The target was a DUF3800 domain-containing protein from a Chloroflexota bacterium, possibly a single domain of it. The site was a mostly helical surface mixing nonpolar side chains with charged and polar ones, and the binder was a 63-residue minibinder.

Target sequence: MTNKRYFYVDETGQDTQGELFIVAVVVTSDQIDEWRRTCEEIERVSRKGKVKWRLTPRDRQLAYMQLILQNPMFVGHLTFALYKSSQGYVDLTVEAIALAIRQTGNEGNNVVSVDGLPKQRWQDYARWIRQRGAKVEKVRGVRREENDSLIRLADALCGFVRAAHEGQPEMKMLFDVAVKRQTIKQLRV

Starting binder: MEREKRIKLLEFLISIYKKVKSDDSVSDELKEAVRRFVMRYLFYVAAFYLTAKEFIKYWSQLQ

Predicted complex (target, then binder):
């Protein structure tokens, strides 16, 4: 019996029109409820709460990320892909998911949850991921009313990586330390 | 050592902020500027020198 892997996906950067596009993929184990509770506690302590990254004050953004990055639970589970001078955002998102599955998933029990993905695209995404050599059991969208702390972690990871690459000093410092310590992993071909 | 020196300075800066916060003659703008300065130093120290428990302790004092 194989354990399930859960993949929570968000993206940012379409507004940059190809200059910078980031896909965050948070990879969990079958202990998904413990992960949710841990994320919710960090949201409370940092005072970020359930607020989207872009609406969260910077000091709370930094506190949230500091606490996430220091927790051993997340080491090796926070992944992202970064694309420059590229458009075709659906294709890039599917590519990032496929990379994450191939590098961190198991052979048959990978469940993908994508922020705001409409139902009519679920089967298409699954097909396109499989076409890239990644095995996926199911692709679904995550709706806002699900109030899911793991999709909020993916949202925050997107915002954090983007802020670091746009040159916000405190974000860049924390990001560089996290990459050096391998707490966050960049997905590469 | 380097960690001890950084933590001592952080604690000193927090004590300064607490005095400024309680001083009714200091403008809200200046109180917030001091808080932000101490916050930036906190995040620097946290990135290199603090445990999660230590970070939470100092973070809570600046809220």
């Amino acid at each position: 019996m194989t354990n399930k892997r859960y993949f929570y996906v968000d993206e940012t950067g379409q507004d940059t029109q190809g200059e910078l596009f980031i896909v965050a993929v948070v990879v969990t184990s079958d202990q998904i409820d413990e992960w949710r509770r841990t994320c919710e506690e960090i949201e409370r302590v940092s005072r970020k709460g359930k607020v989207k990254w872009r609406l969260t004050p910077r000091d709370r953004q930094l506190a949230y990320m500091q606490l996430i990055l220091q927790n051993p639970m997340f080491v090796g589970h926070l992944t992202f892909a970064l694309y420059k001078s590229s458009q075709g955002y659906v294709d890039l998102t599917v590519e990032a998911i496929a990379l994450a599955i191939r590098q961190t998933g198991n052979e048959g029990n990978n469940v993908v949850s994508v922020d705001g993905l409409p139902k009519q695209r679920w089967q298409d995404y699954a097909r396109w991921i499989r076409q890239r050599g990644a095995k996926v059991e199911k692709v679904r969208g995550v709706r806002r009313e699900e109030n899911d702390s793991l999709i909020r972690l993916a949202d925050a990871l997107c915002g954090f990586v983007r802020a670091a690459h746009e040159g916000q000093p405190e974000m860049k410092m924390l990001f560089d330390v996290a990459v050096k310590r391998q707490t966050i992993k960049q997905l590469r071909v | 050592m380097e960690r001890e020196k950084r933590i001592k300075l952080l604690e000193f800066l927090i004590s300064i902020y607490k005095k400024v916060k309680s001083d009714d003659s200091v403008s809200d703008e200046l109180k917030e500027a001091v808080r932000r300065f101490v916050m930036r130093y906190l995040f620097y120290v946290a990135a290199f020198y603090l445990t999660a428990k230590e970070f939470i302790k100092y973070w809570s004092q600046l809220q």

All structures and binding effects described here were computed, not measured. Mutations always refer to the binder, and each step was built on the running best and compared with it.

Step 1 paired F43->G with A52->E. F43, in the binder's second helix, lay against target D59, L62 and A63, while A52, in the third helix, touched target Q70. Predicted engagement with the target faded sharply, and no reliable pose emerged. Glycine removes the whole ring and tends to loosen a helix, so lost packing was a plausible cause, though the new charge at 52 could also have contributed.

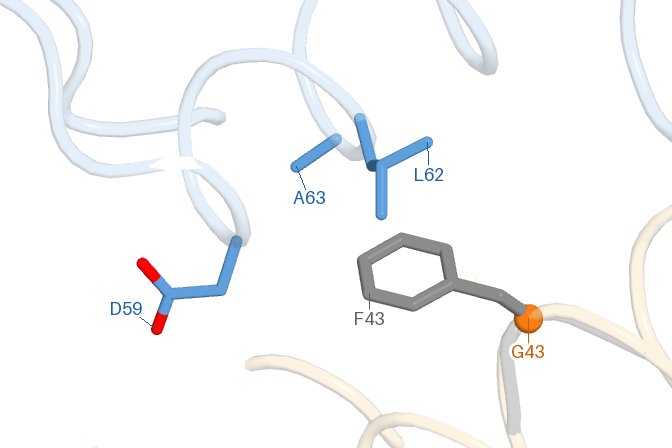
F43->G laid onto the earlier pose near target D59, L62 and A63, with the old side chain gray, the new one orange and target residues blue. Dashes in these pictures mark polar contacts in a single prediction; the description keeps to bonds found in a majority of the models.

Step 2 tried F43->I with F55->H, replacing that same ring and a third-helix phenylalanine that rested on target A63, Q66 and L67. The model said the interface became much weaker, and it could not place the binder with confidence. Isoleucine is shorter and branched, and histidine is more polar, so either may have covered the patch around target A63 poorly.

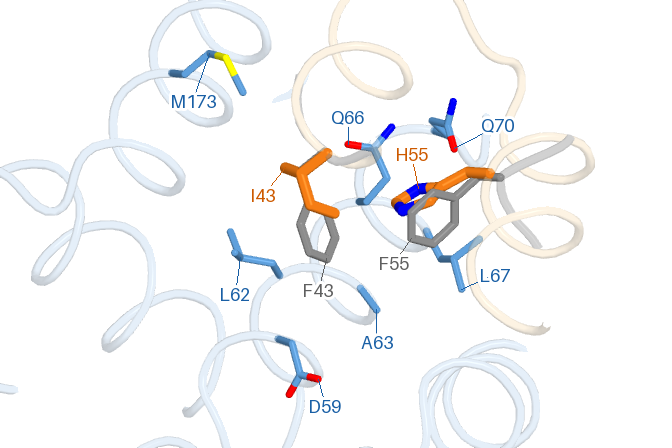
F43->I and F55->H laid onto the earlier pose, with target D59, L62, A63, Q66 and L67.

Step 3 combined Y44->W and Q63->P. Y44, in the second helix, leaned on target M173, and Q63, at the binder's tail, met target R47. In silico, affinity fell far below the running best. With no dependable pose, I could only guess whether the larger ring fitted badly or proline disturbed the tail.

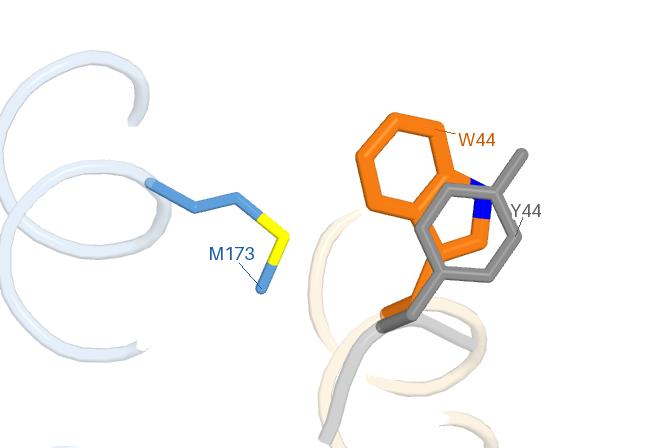
Y44->W beside target M173.

Step 4 made A46->K and A52->F. A46, late in the second helix, sat against target Q66 and hydrogen-bonded to it through the backbone, while A52 bordered target Q70. With these mutations, recognition of the target was predicted to deteriorate badly, and the binding geometry was uncertain. Both put large side chains where a methyl group already reached the target, which suggested crowding.

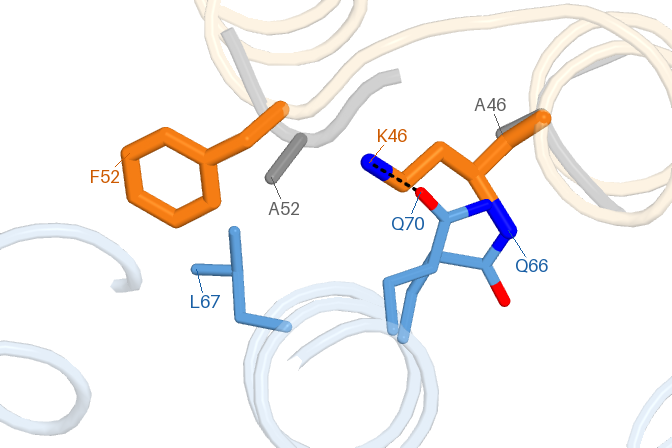
A46->K and A52->F near target Q66, L67 and Q70.

Step 5 brought T51->Y and W59->M. T51, in the loop between the second and third helices, only grazed target Q70. W59, in the third helix, hydrogen-bonded to the backbone of target V45 and covered target S46, D59, R60 and A63. Modelled engagement dropped steeply, with no trustworthy pose. Methionine has neither tryptophan's broad face nor its ring NH, which made it the likelier culprit, although the tyrosine was never tested separately.

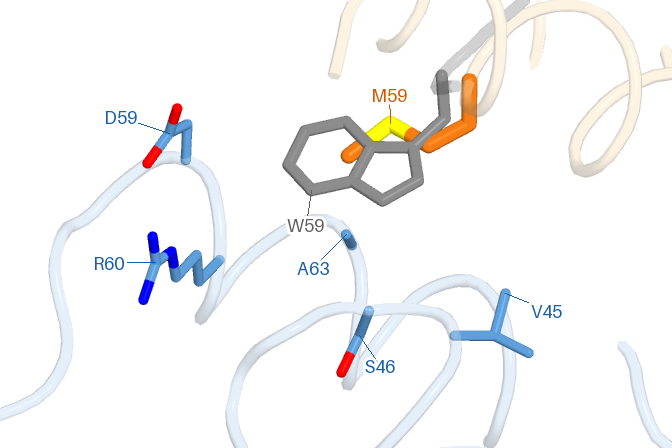
W59->M among target V45, S46, D59, R60 and A63.

Step 6 joined M39->F to L50->K. M39, in the second helix, contacted target D59, and the backbone of loop residue L50 hydrogen-bonded to target Q70. According to the model, the interface was greatly weakened and the pose unresolved. A rigid ring may have been too bulky at 39. Lysine could in principle keep the backbone bond, but losing leucine might have unsettled the loop presenting it.

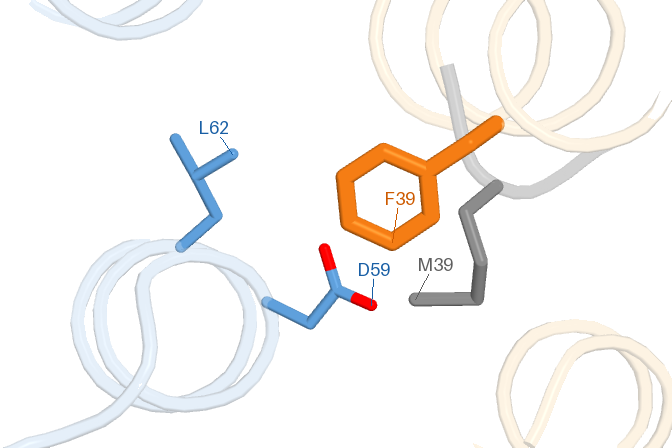
M39->F near target D59 and L62.

Step 7 tested A46->K with A47->S. A46 was the alanine against target Q66, and its neighbor A47 made a backbone hydrogen bond to target R181. Computed affinity declined heavily, again without a credible pose. Both variants carrying K46 had fared this way, which pointed to poor tolerance of a long, charged side chain there, though each had a second mutation.

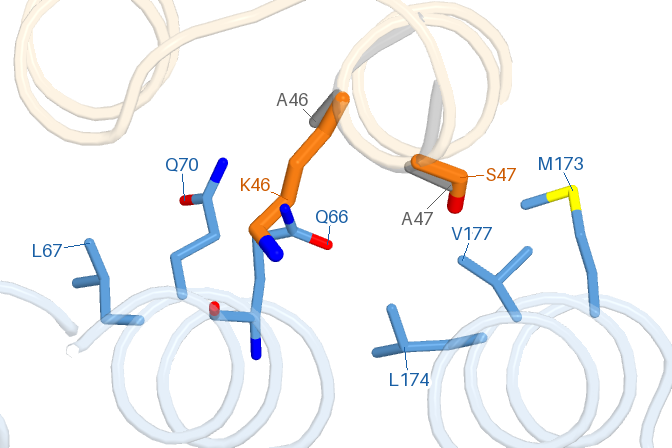
A47->S and A46->K laid onto the earlier pose, with target Q66, Q70, M173 and V177.

Step 8 put A46->G together with F48->Y. A46 had both side-chain and backbone contact with target Q66, and F48, at the end of the second helix, rested on target M173 and V177. Recognition was predicted to improve, and this variant became the running best. G46 gave up the packing but kept the backbone hydrogen bond, and Y48 held the same partners as phenylalanine. Tyrosine may have suited the spot by preserving the ring while adding a polar tip, but no new contact explained the gain.

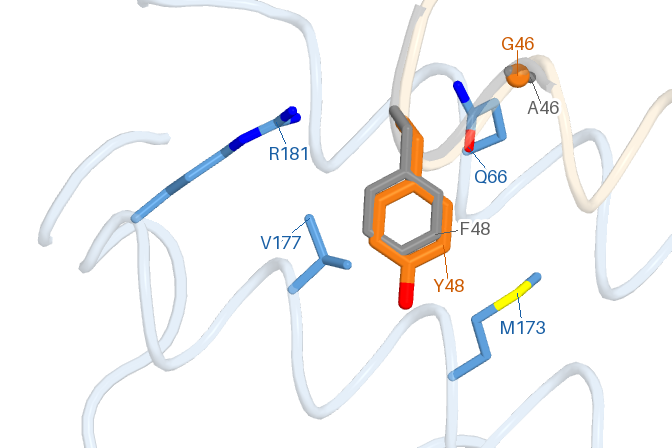
F48->Y and A46->G with target Q66, M173, V177 and R181.

Step 9 introduced R35->Q and F55->N. R35, in the second helix, formed a salt bridge with target D59, and F55 covered target A63, Q66 and L67. Predicted engagement faded markedly, and the pose shifted. Q35 merely brushed target R47, and N55 hydrogen-bonded to target Q70. Binder R40 took over the salt bridge. Binder F43 left target D59 and A63, gaining contact with E170 and a backbone bond to Q66, while binder Y44 lost target M173. The new polar contacts apparently could not make up for the lost packing.

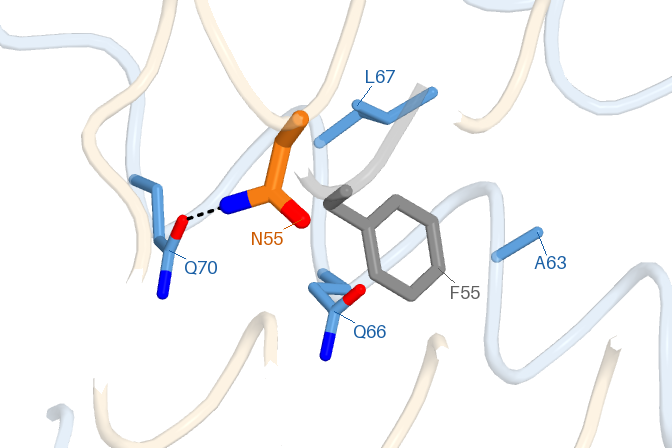
F55->N near target A63, Q66, L67 and Q70.

Step 10 was R40->L with A52->W. In the running best, second-helix R40 had only slight contact with target E170, as did A52 with target L67 and Q70. The modelled interface came out much weaker. Yet L40 settled against target E170, W52 reached target I42, L67 and Q70 and hydrogen-bonded to the L67 backbone, and binder G46 gained a backbone bond to target Q70. These contacts did not explain the loss. Swapping a positive charge for a hydrocarbon beside a glutamate may have been costly, or the tryptophan may have strained the fit.

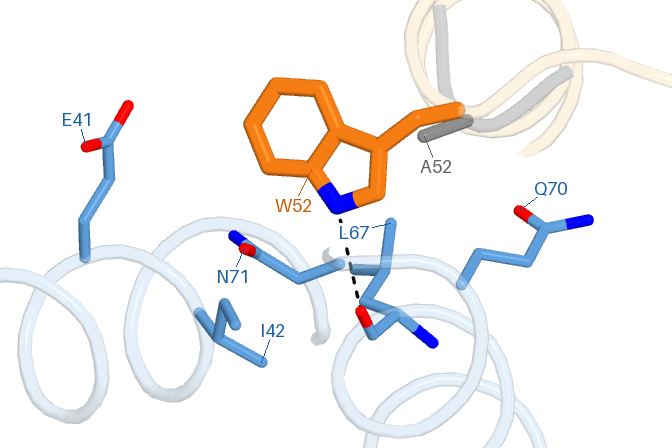
A52->W with target E41, I42, L67, Q70 and N71.

Step 11 combined E32->K with G46->A. E32, in the second helix, had no stable target contact, and G46 bonded to target Q66 through its backbone. In silico, affinity was on par with the running best, so neither mutation was kept. K32 stayed clear of the target, and A46 regained its packing on Q66 while keeping the bond. Either small residue seemed acceptable at 46, hinting that Y48 had driven the earlier gain, provided K32 was not masking a difference.

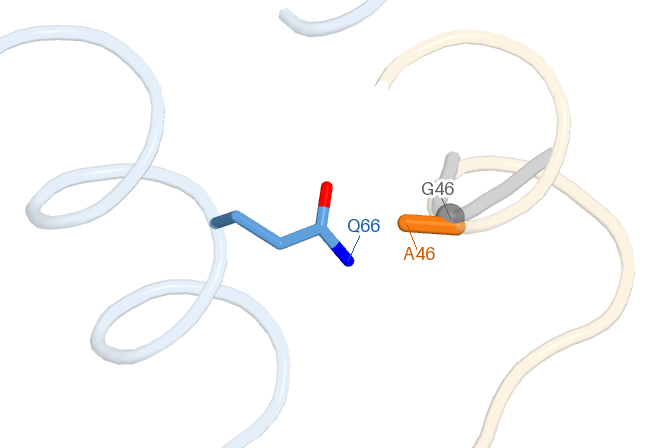
G46->A beside target Q66.

Step 12 made M1->S and T51->N. M1, at the binder's N-terminus, had no lasting contact with the target, and T51 just skimmed target Q70. With both in place, recognition was expected to improve, and the pair was carried forward. S1 remained off the interface and N51 touched Q70 just as lightly, so the contacts offered no explanation. Asparagine often suits the turn leading into a helix, but that was only a guess here.

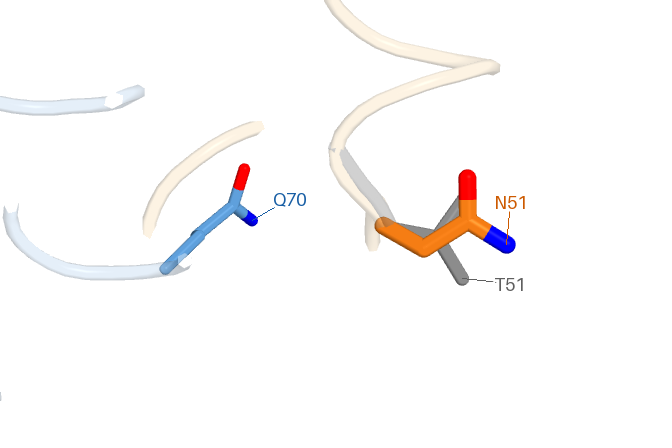
T51->N beside target Q70.

Step 13 paired A52->N with W59->Q. A52 lightly touched target L67 and Q70, while W59 spanned target S46, D59, R60 and A63 and bonded to the V45 backbone. Engagement was predicted to fall off severely, and no convincing pose was found. Glutamine can donate a hydrogen bond but, like methionine, lacks a wide aromatic surface, so the ring itself probably mattered. N52 may have shared the blame.

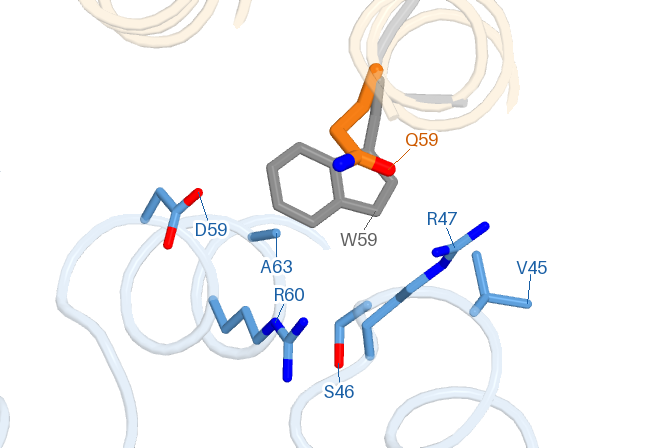
W59->Q laid onto the earlier pose, with target V45, S46, R47, D59, R60 and A63.

Step 14 tried R36->K and M39->L, both in the second helix. R36 made no consistent target contact, and M39 by then only grazed target D59. The model said the interface strengthened, making this the new running best. K36 stayed off the target, while L39 sat firmly against D59. Leucine favors helices and is less flexible than methionine and smaller than phenylalanine, so it may have fitted this spot more neatly, although its effect was not separated from that of K36.

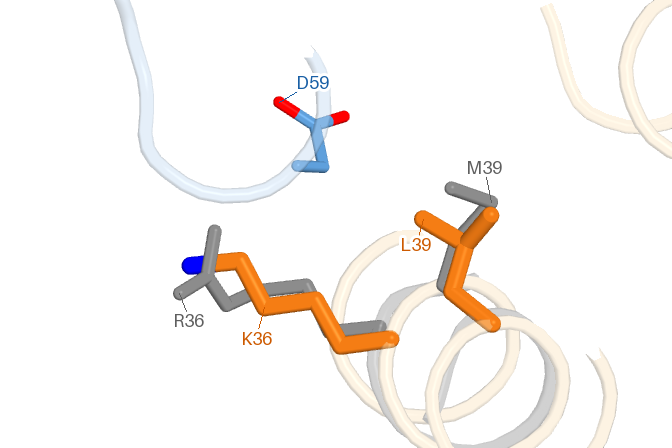
M39->L and R36->K with target D59.

Step 15 combined R40->Y and F55->I. R40 was in marginal contact with target E170, and F55 lay across target A63, Q66 and L67. Computed affinity declined far below the running best. Y40 contacted target L62 and E170, and I55 touched target Q66, L67 and Q70 but no longer A63. The backbone bond to target Q66 passed from binder G46 to F43. Isoleucine probably could not stand in for the flat ring, and losing the arginine near E170 may have added to the cost.

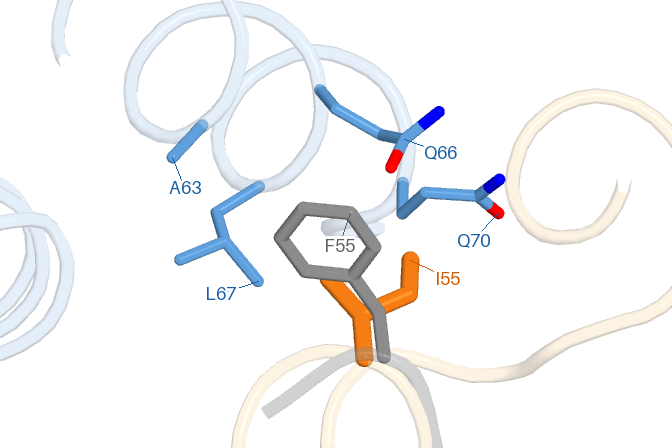
F55->I with target A63, Q66, L67 and Q70.

The overall best was the design from step 14, carrying M1->S, R36->K, M39->L, A46->G, F48->Y and T51->N. It was predicted to bind far better than the start, with a confidently modelled interface.

Final binder: SEREKRIKLLEFLISIYKKVKSDDSVSDELKEAVRKFVLRYLFYVGAYYLNAKEFIKYWSQLQ

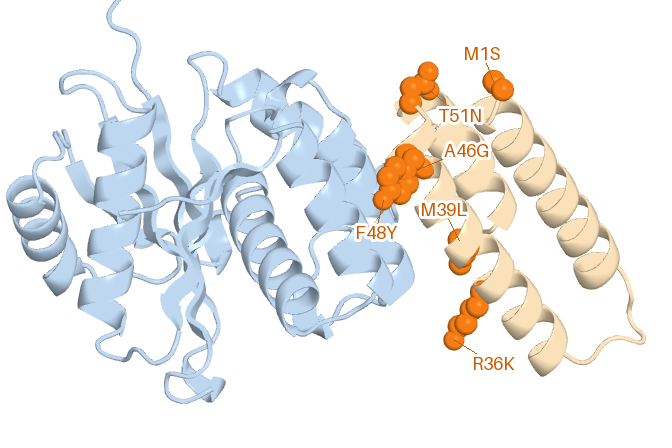
The whole final complex, with the target pale blue, the binder pale orange and side chains that differ from the start as orange spheres.

For this target, the predictions favored an aromatic core on the binder: F43 over target D59, L62 and A63, F55 over target A63, Q66 and L67, and W59 against the target surface from S46 to A63, with its hydrogen bond to the V45 backbone. Binder I56 added nonpolar contact with target V45 and L67, while Y44 and Y48 covered target M173, with Y48 also reaching V177. Target D59 was met by the positive charge of binder R35 and the aliphatic side chain of L39. Binder positions 46, 47 and 50 supplied backbone hydrogen bonds to target Q66, Q70 and R181, with glycine or alanine favored at 46 and alanine retained at 47.

The predictions argued against replacing the rings at 43, 55 and 59 with smaller or more polar residues, putting lysine at 46, enlarging A52, or trading R40 for a hydrophobic residue. Since every mutation came with a partner, those cautions were inferences from pairs. The predicted gains came from conservative changes around an intact core.